# Reading a nanobody interface with an Asp23 family protein

Our target is an Asp23 family protein from Actinomycetes, possibly a single domain of it: MTSAPEPDRAERLAALVLAVPDVADLHGGQFGEVATYLPGRRVSGISLTEDACAVHISVRYPANVVEVAARVRAALAAELAVPVHVTVEDVRSEGHPR

Our starting binder is a nanobody of 119 residues: QLQLVESGGGLVQPGGSLRLSCEASGFTFGDLLNYWYRQAPGKQRELVAFIYLETYIIYADSVKGRFTISRDNAKNTVYLQMNSLRPEDTAIYYCVTAKVEGNRKDTYWGKGTPVTVSS

Folding the sequences together gives this model.
């Protein structure tokens, strides 16, 4: 119906998470275990099942990690019917202005 | 080359209004993620407002009901309408945009536009 194919749901959720202020990256976990697998590709940092959505992120310093995690959870909860669990894996200062 | 050009800052009396503008170049229409941050002297930088897909909007508690973020995608421009300004709104206001590539967000900052709210 559209002139361009729609991204998969997991890809749209990933873009939404990354859009949240002070989210630096999606984080796939220590061993890459947090992911959603699609044909020919995967979405790192988001694991969506019938029971829950797990999201792992890095947060940009000096943001409040609790506030950022809460904003991520709220953004995804508006899109999902399952509980959302947000884990902050790291805090980064990369790309911060002086 | 990606560039952000802020305008609309200045000196205004308490209770007054200003409209900040930020024009982005070097981005494709539809990839634009937009934030306004501010930094007052001696304070850490703080989020003021955020807009994504025109439906995901966040305001800092201190500005809710007074500030409105909006976007004109045809002009690749983001606005911050600031009403009922108070002296504590005095800061340098930064336009920030981001481009999403896979699991990363590449962030670009404007030079800032000063806003002074004073009698």

Every structure and outcome we will discuss is a computational prediction, and none comes from an assay. Residues are numbered sequentially along each chain, without an antibody numbering scheme.

Let's look at the site. A target helix carrying L16, L18 and A19 runs into a loop from V20 to V23. The binder gathers L33, Y35, L47, F50 and Y52 around target A19 and P21, while its Y37 hydrogen bonds to target D22. On one flank, CDR2 reaches target R71 and E79. On the other, CDR3 meets target L18, the loop backbone and the strand residue L26.

Each design mutates the best binder so far, which we call the working design.

## Design 1

Carrying Y to F at position 59 and V to I at position 100, the binder is predicted to bind far better than the start. Position 59 makes no steady target contact either way. In CDR3, V100 rests against target L18, and the longer isoleucine also reaches A19. That added hydrophobic contact is a plausible cause, though the mutations arrive together. We carry both forward.

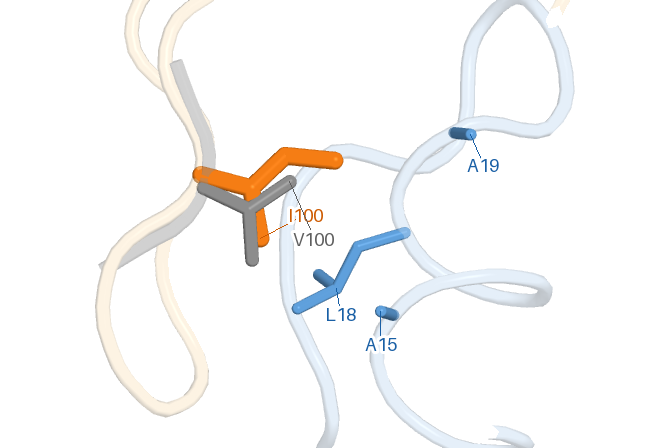
V to I at position 100 beside target A15, L18 and A19, with the old side chain gray, the new one orange and target residues blue. Only one of the repeated predictions is pictured each time, with dashes for its possible hydrogen bonds; the text follows the consensus of the predictions, so the two can differ.

## Design 2

Against the working design, I to V at position 100 with N to L at position 103 is predicted to make a far poorer binder. No reliable complex emerges, so we reason from the old contacts. Valine presumably gives up the reach to target A19, and leucine lacks the amide with which N103 hydrogen bonds to the backbone of target L26.

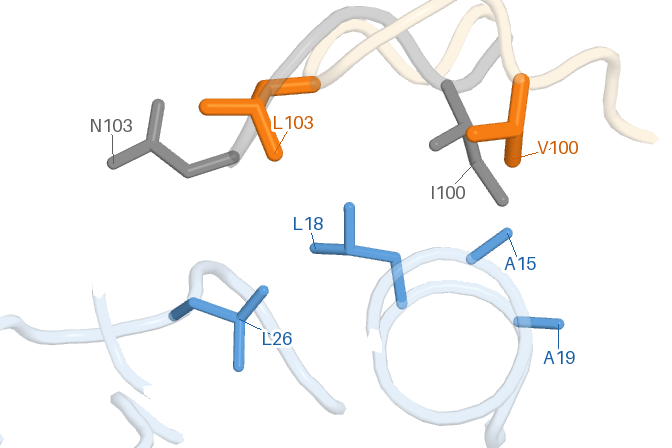
N to L at position 103 and I to V at position 100, with target A15, L18, A19 and L26.

## Design 3

With L to M at position 33 and F to M at position 50, the modelled interaction is essentially unaffected. M33 keeps target A19 and adds L18, while M50 keeps target P21 and loses A19. Other contacts appear, including binder I58 against target P21. Flexible, hydrophobic methionines seem acceptable here, perhaps because gains offset losses. We keep the working design.

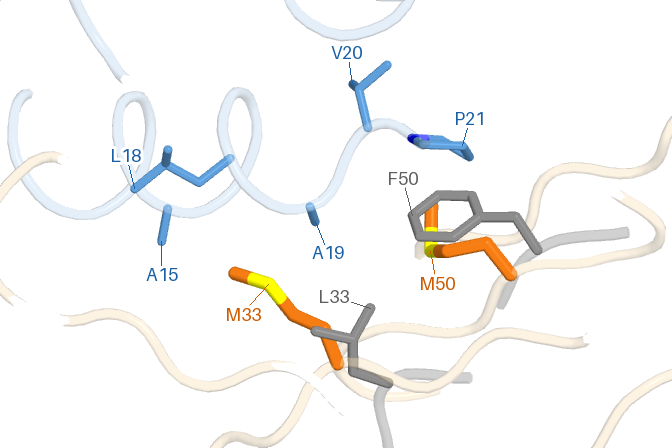
F to M at position 50 and L to M at position 33, with target A15 and L18 through P21.

## Design 4

If Y to V at position 56 and N to L at position 103 are tested together, we expect them to come out behind the working design. Y56 lies against target L16 and E79 and hydrogen bonds to E79, whereas valine only grazes L16. L103 trades hydrogen bonding with target L26 for glancing contacts nearby. Both flanks lose polar attachments, which probably explains the decline.

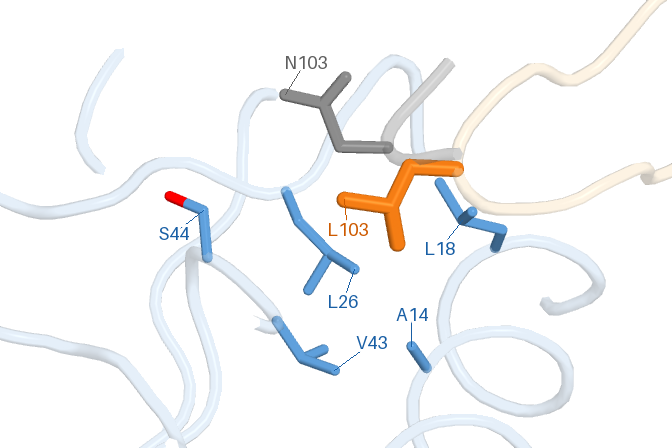
N to L at position 103 among target A14, L18, L26, V43 and S44.

## Design 5

For F to V at position 50 with I to Y at position 100, the predicted affinity declines sharply. The binder cannot be placed with confidence. Valine may be too short to span target A19 and P21 as F50 does, and tyrosine may be too bulky for isoleucine's place against target L18 and A19.

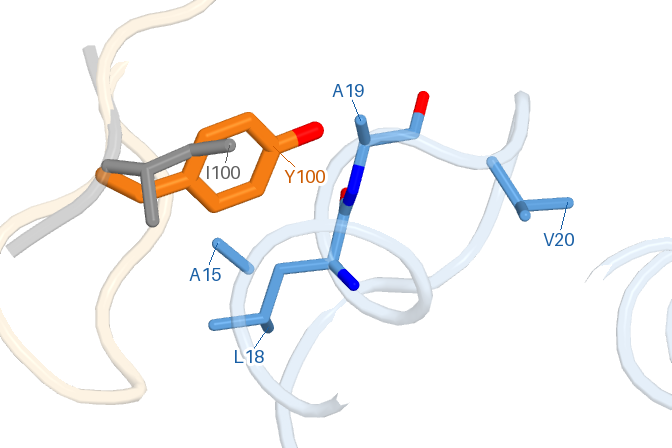
I to Y at position 100, laid onto the working design's pose, with target A15, L18, A19 and V20.

## Design 6

Carrying Y to G at position 35 and Y to N at position 52, the binder is severely impaired in predicted binding. In the working design, Y35 hydrogen bonds to the backbone of target A19 and leans on A19 and P21, while Y52 covers target L16 and A19. The variant finds no settled position, plausibly because so much aromatic surface is gone.

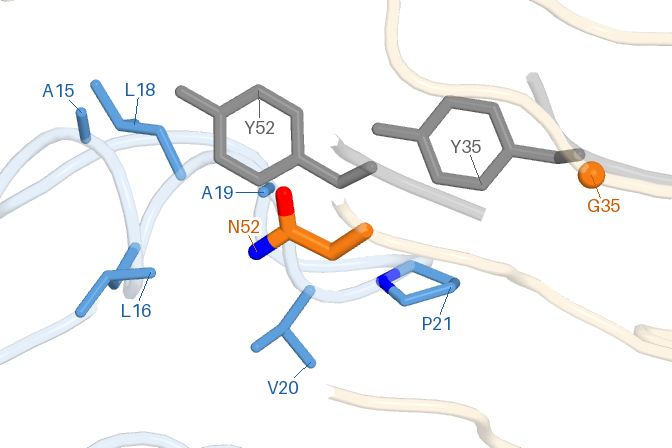
Y to N at position 52 and Y to G at position 35, around target L16, A19 and P21.

## Design 7

Y to K at position 35 and Y to H at position 56 are predicted to leave a much poorer binder than the working design. We have no trustworthy structure. Lysine can donate a hydrogen bond, but would bring charge against the nonpolar target A19 and P21. Histidine may fall short of target E79.

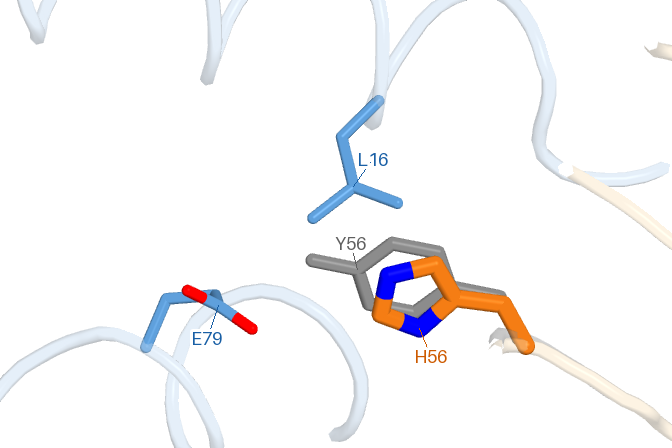
Y to H at position 56, overlaid on the working design's pose, with target L16 and E79.

## Design 8

With Y to W at position 35 and N to Y at position 103, the computed interaction suffers badly, and its geometry is uncertain. Tryptophan is aromatic but lacks the hydroxyl that Y35 offers the backbone of target A19. Tyrosine at 103 replaces a compact amide beside target L26. Either larger side chain could spoil a close approach to the backbone.

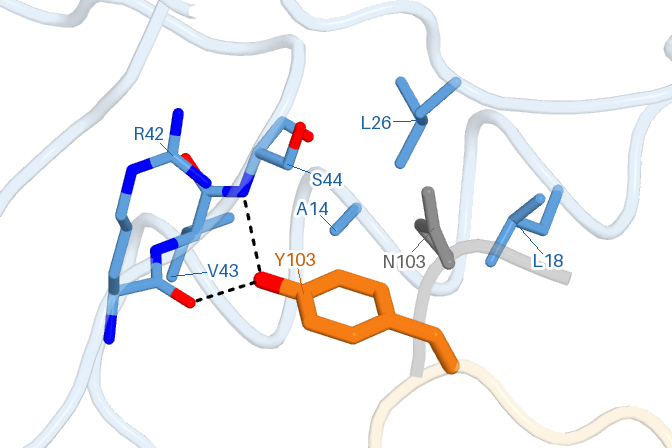
N to Y at position 103 near target A14, L18, L26 and R42 through S44.

## Design 9

If we test Y to F at position 35 with G to W at position 102, the variant is expected to fall far behind the working design. No dependable pose is found. Phenylalanine keeps the ring but cannot hydrogen bond to target A19. G102 only brushes target L18, yet tryptophan there might crowd or reshape CDR3, so we cannot blame the missing hydroxyl alone.

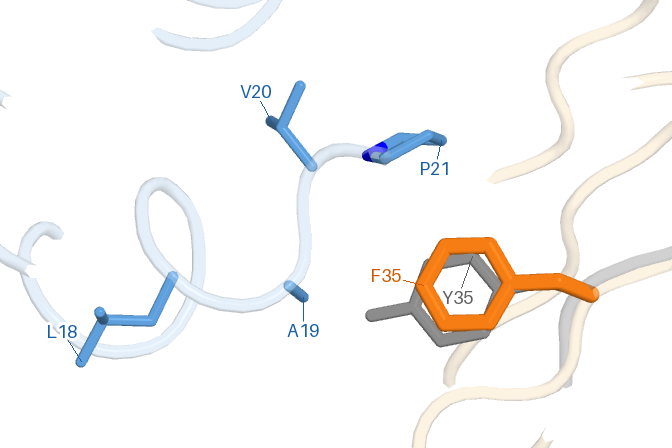
Y to F at position 35, laid onto the working design's pose, with target L18 through P21.

## Design 10

For Y to F at position 35 with Y to M at position 52, the computed affinity drops steeply, again without a reliable complex. The hydroxyl directed at target A19 is gone, as is the ring covering target L16. Every replacement of Y35 has fared very poorly, which suggests its hydrogen bond matters, although each comes with a second mutation.

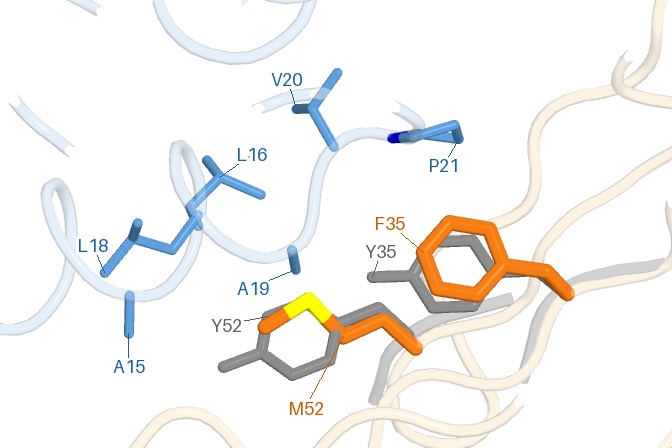
Y to F at position 35 and Y to M at position 52, overlaid on the working design's pose near target L16, A19 and P21.

## Design 11

Carrying Y to W at position 56 and N to Y at position 103, the binder is predicted to bind less well than the working design. W56 touches target L16, A19, V20 and A75 but loses the bond to E79, and binder Y52 leaves the helix. Y103 hydrogen bonds to target E11 in place of L26. The new contacts apparently do not repay the lost ones.

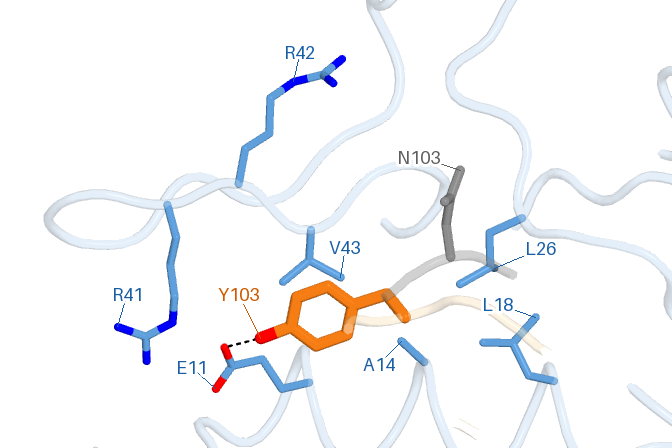
N to Y at position 103 with target E11, A14, L18, L26 and R41 through V43.

## Design 12

Against the working design, Y to I at position 52 with I to W at position 100 is predicted to give a far weaker binder. Its placement is unresolved. Branched isoleucine may cover target L16 and A19 less well than a flat ring, and tryptophan at 100, like tyrosine earlier, may overfill the space beside target L18.

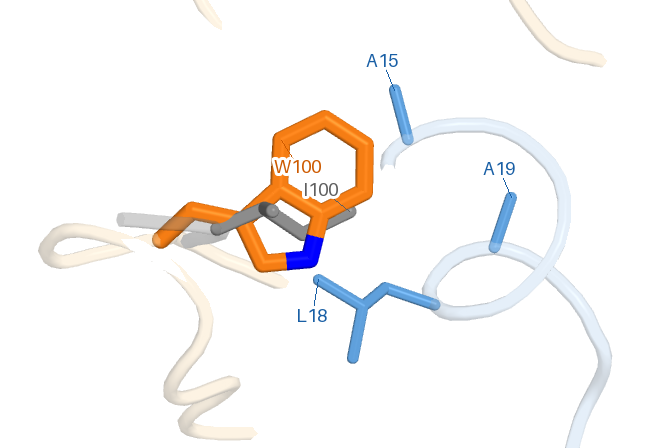
I to W at position 100 beside target A15, L18 and A19.

## Design 13

With Y to P at position 52 and K to L at position 105, the predicted interaction suffers greatly, leaving no credible pose. K105 hydrogen bonds to the backbone of target L18, V20 and V23. An amino group suits the carbonyls exposed where a helix ends, and leucine offers them nothing. Proline, meanwhile, removes the ring against target L16 and could distort CDR2.

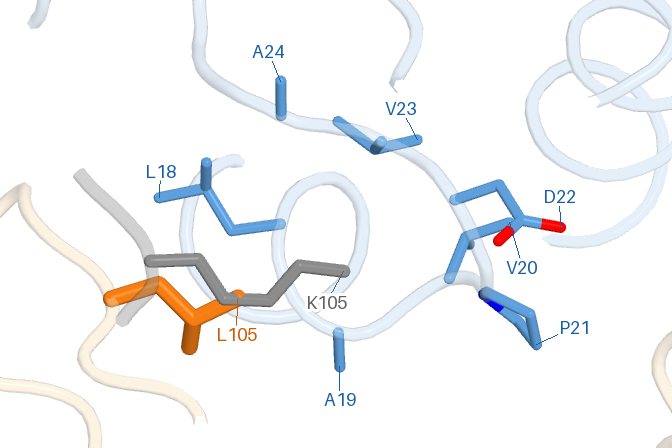
K to L at position 105, laid onto the working design's pose, with target L18 through A24.

## Design 14

If D to N at position 31 and L to V at position 33 are tested, they are expected to come out ahead of the working design. D31 has no steady contact, while neutral N31 just brushes target A15. V33 keeps leucine's contact with target A19. Elsewhere, binder F50 gains target V20 and binder W109 gains target H96. The smaller valine may let its neighbors settle closer, but these modest changes do not clearly explain the gain. Both mutations join the working design.

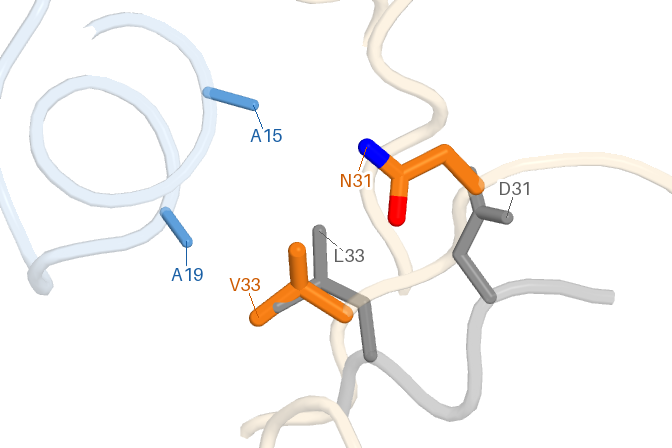
L to V at position 33 and D to N at position 31, with target A15 and A19.

## Design 15

For Y to I at position 56 with N to K at position 103, predicted affinity falls far below that of our new working design. I56 still touches target L16 and E79, but without the hydrogen bond. N103, which now bonds to the backbone of target S44, gives way to a lysine forming a salt bridge with target D25. The binder shifts, and its Y37 loses the bond to target D22. The salt bridge seems to be poor compensation.

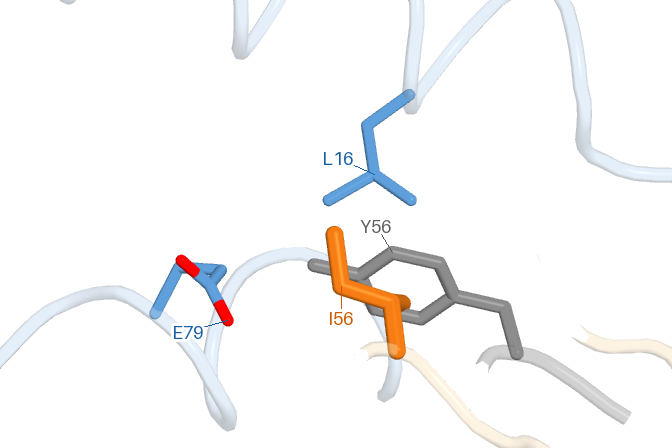
Y to I at position 56 with target L16 and E79.

## Design 16

Carrying V to E at position 33 and N to Q at position 103, the binder is greatly impaired in modelled binding, with no well-defined complex. Glutamate would put a charge where valine meets the methyl group of target A19. Glutamine preserves the amide, but may be too long to bond with the backbone of target S44.

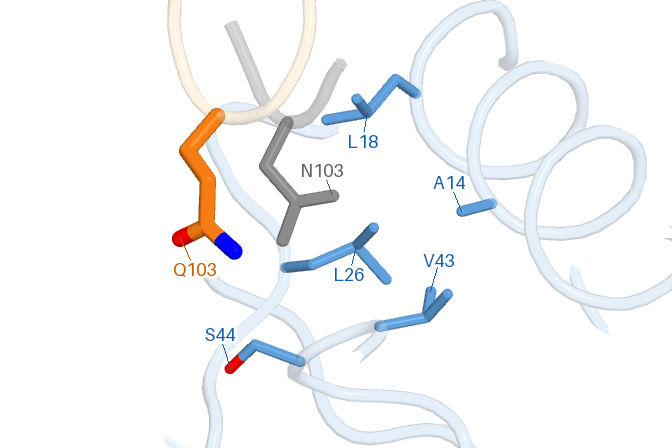
N to Q at position 103, overlaid on the working design's pose, with target A14, L18, L26, V43 and S44.

## Design 17

Against the current working design, Y to V at position 56 and N to L at position 103, the pair from design 4, are predicted to leave a far poorer binder. V56 sits against target L16 and A75, and L103 against target L18. The hydrogen bonds to target E79 and S44 disappear, along with that between binder Y37 and target D22. Nonpolar contact appears unable to replace them.

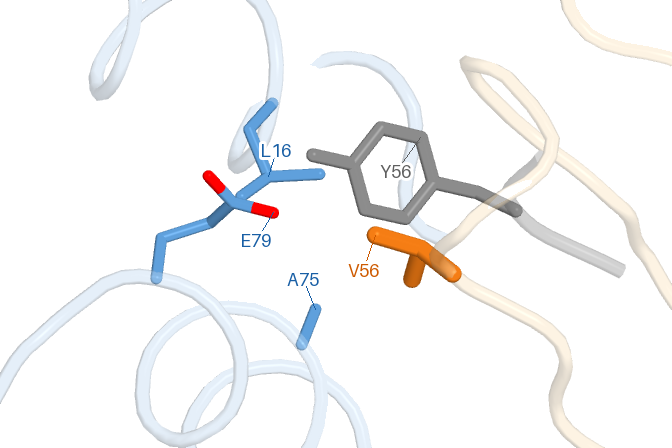
Y to V at position 56 with target L16, A75 and E79.

## Design 18

With Y to L at position 56 and N to L at position 103, the modelled interaction suffers. L56 only skims target L16 and A75, and L103 lies against target V43 and S44 without hydrogen bonding. Binder I58 also loses target R71, and binder F50 loses target A19. Once more, the missing polar groups on the flanks are a likely cause.

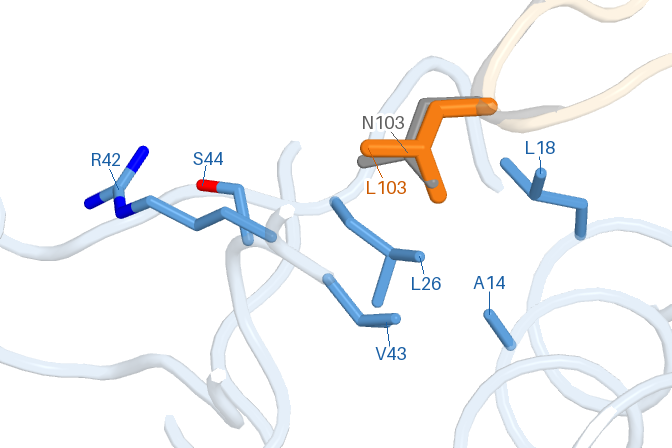
N to L at position 103 among target A14, L18, L26 and R42 through S44.

## Design 19

For V to I at position 33 with F to V at position 50, the predicted affinity declines. I33 maintains the contact with target A19. F50 spans target A19, V20 and P21, whereas valine reaches only P21. Binder Y56 also loses its bond to target E79, though some contacts form elsewhere. Reduced coverage at position 50 is the likelier cause, but the mutations are not separated.

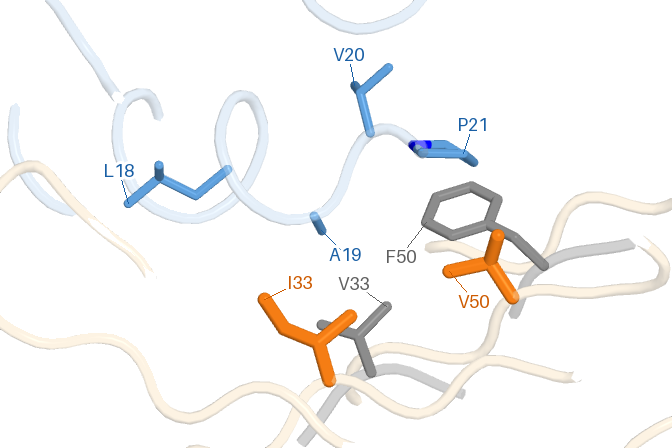
F to V at position 50 and V to I at position 33, with target L18 through P21.

## What this target wants

The best binder overall is design 14, predicted to bind far better than the start. It carries D to N at position 31, L to V at position 33, Y to F at position 59 and V to I at position 100.

Here is its sequence: QLQLVESGGGLVQPGGSLRLSCEASGFTFGNLVNYWYRQAPGKQRELVAFIYLETYIIFADSVKGRFTISRDNAKNTVYLQMNSLRPEDTAIYYCVTAKIEGNRKDTYWGKGTPVTVSS

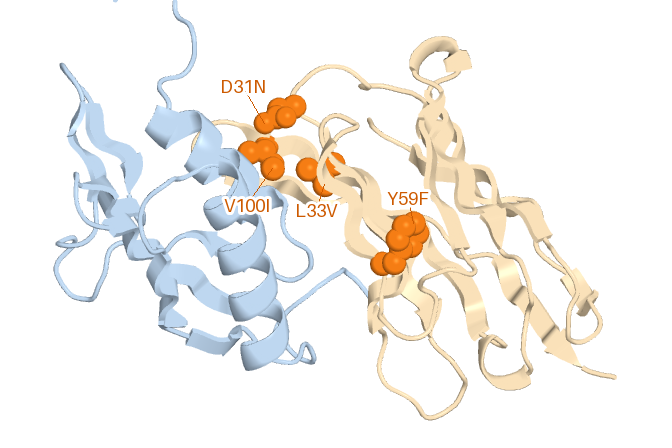
The whole final complex, with the target pale blue, the binder pale orange and side chains that differ from the start as orange spheres.

So what do we take away? Our mutations come in pairs, so preferences at single positions remain inferences. At the center, the predictions favor a fitted hydrophobic surface over the end of the target helix. That means a compact valine at binder position 33 against target A19, and isoleucine at 100 against target A15, L18 and A19. It also means rings at 50 and 52, over target P21 and L16 respectively, although methionines at 33 and 50 together are tolerated.

Around that center, they favor well-placed hydrogen bonds. Binder Y35, N103 and K105 engage the target backbone, while binder Y37 and Y56 meet target D22 and E79. The framework adds bonds from Q44 to target Y61 and from R45 to target H96.

The predictions argue against large aromatics at binder positions 100, 102 and 103, a negative charge at 33, a short side chain at 50, and replacing Y35, Y52 or K105. They also favor keeping Y56 and N103, even when substitutes offer new hydrophobic contacts or a salt bridge.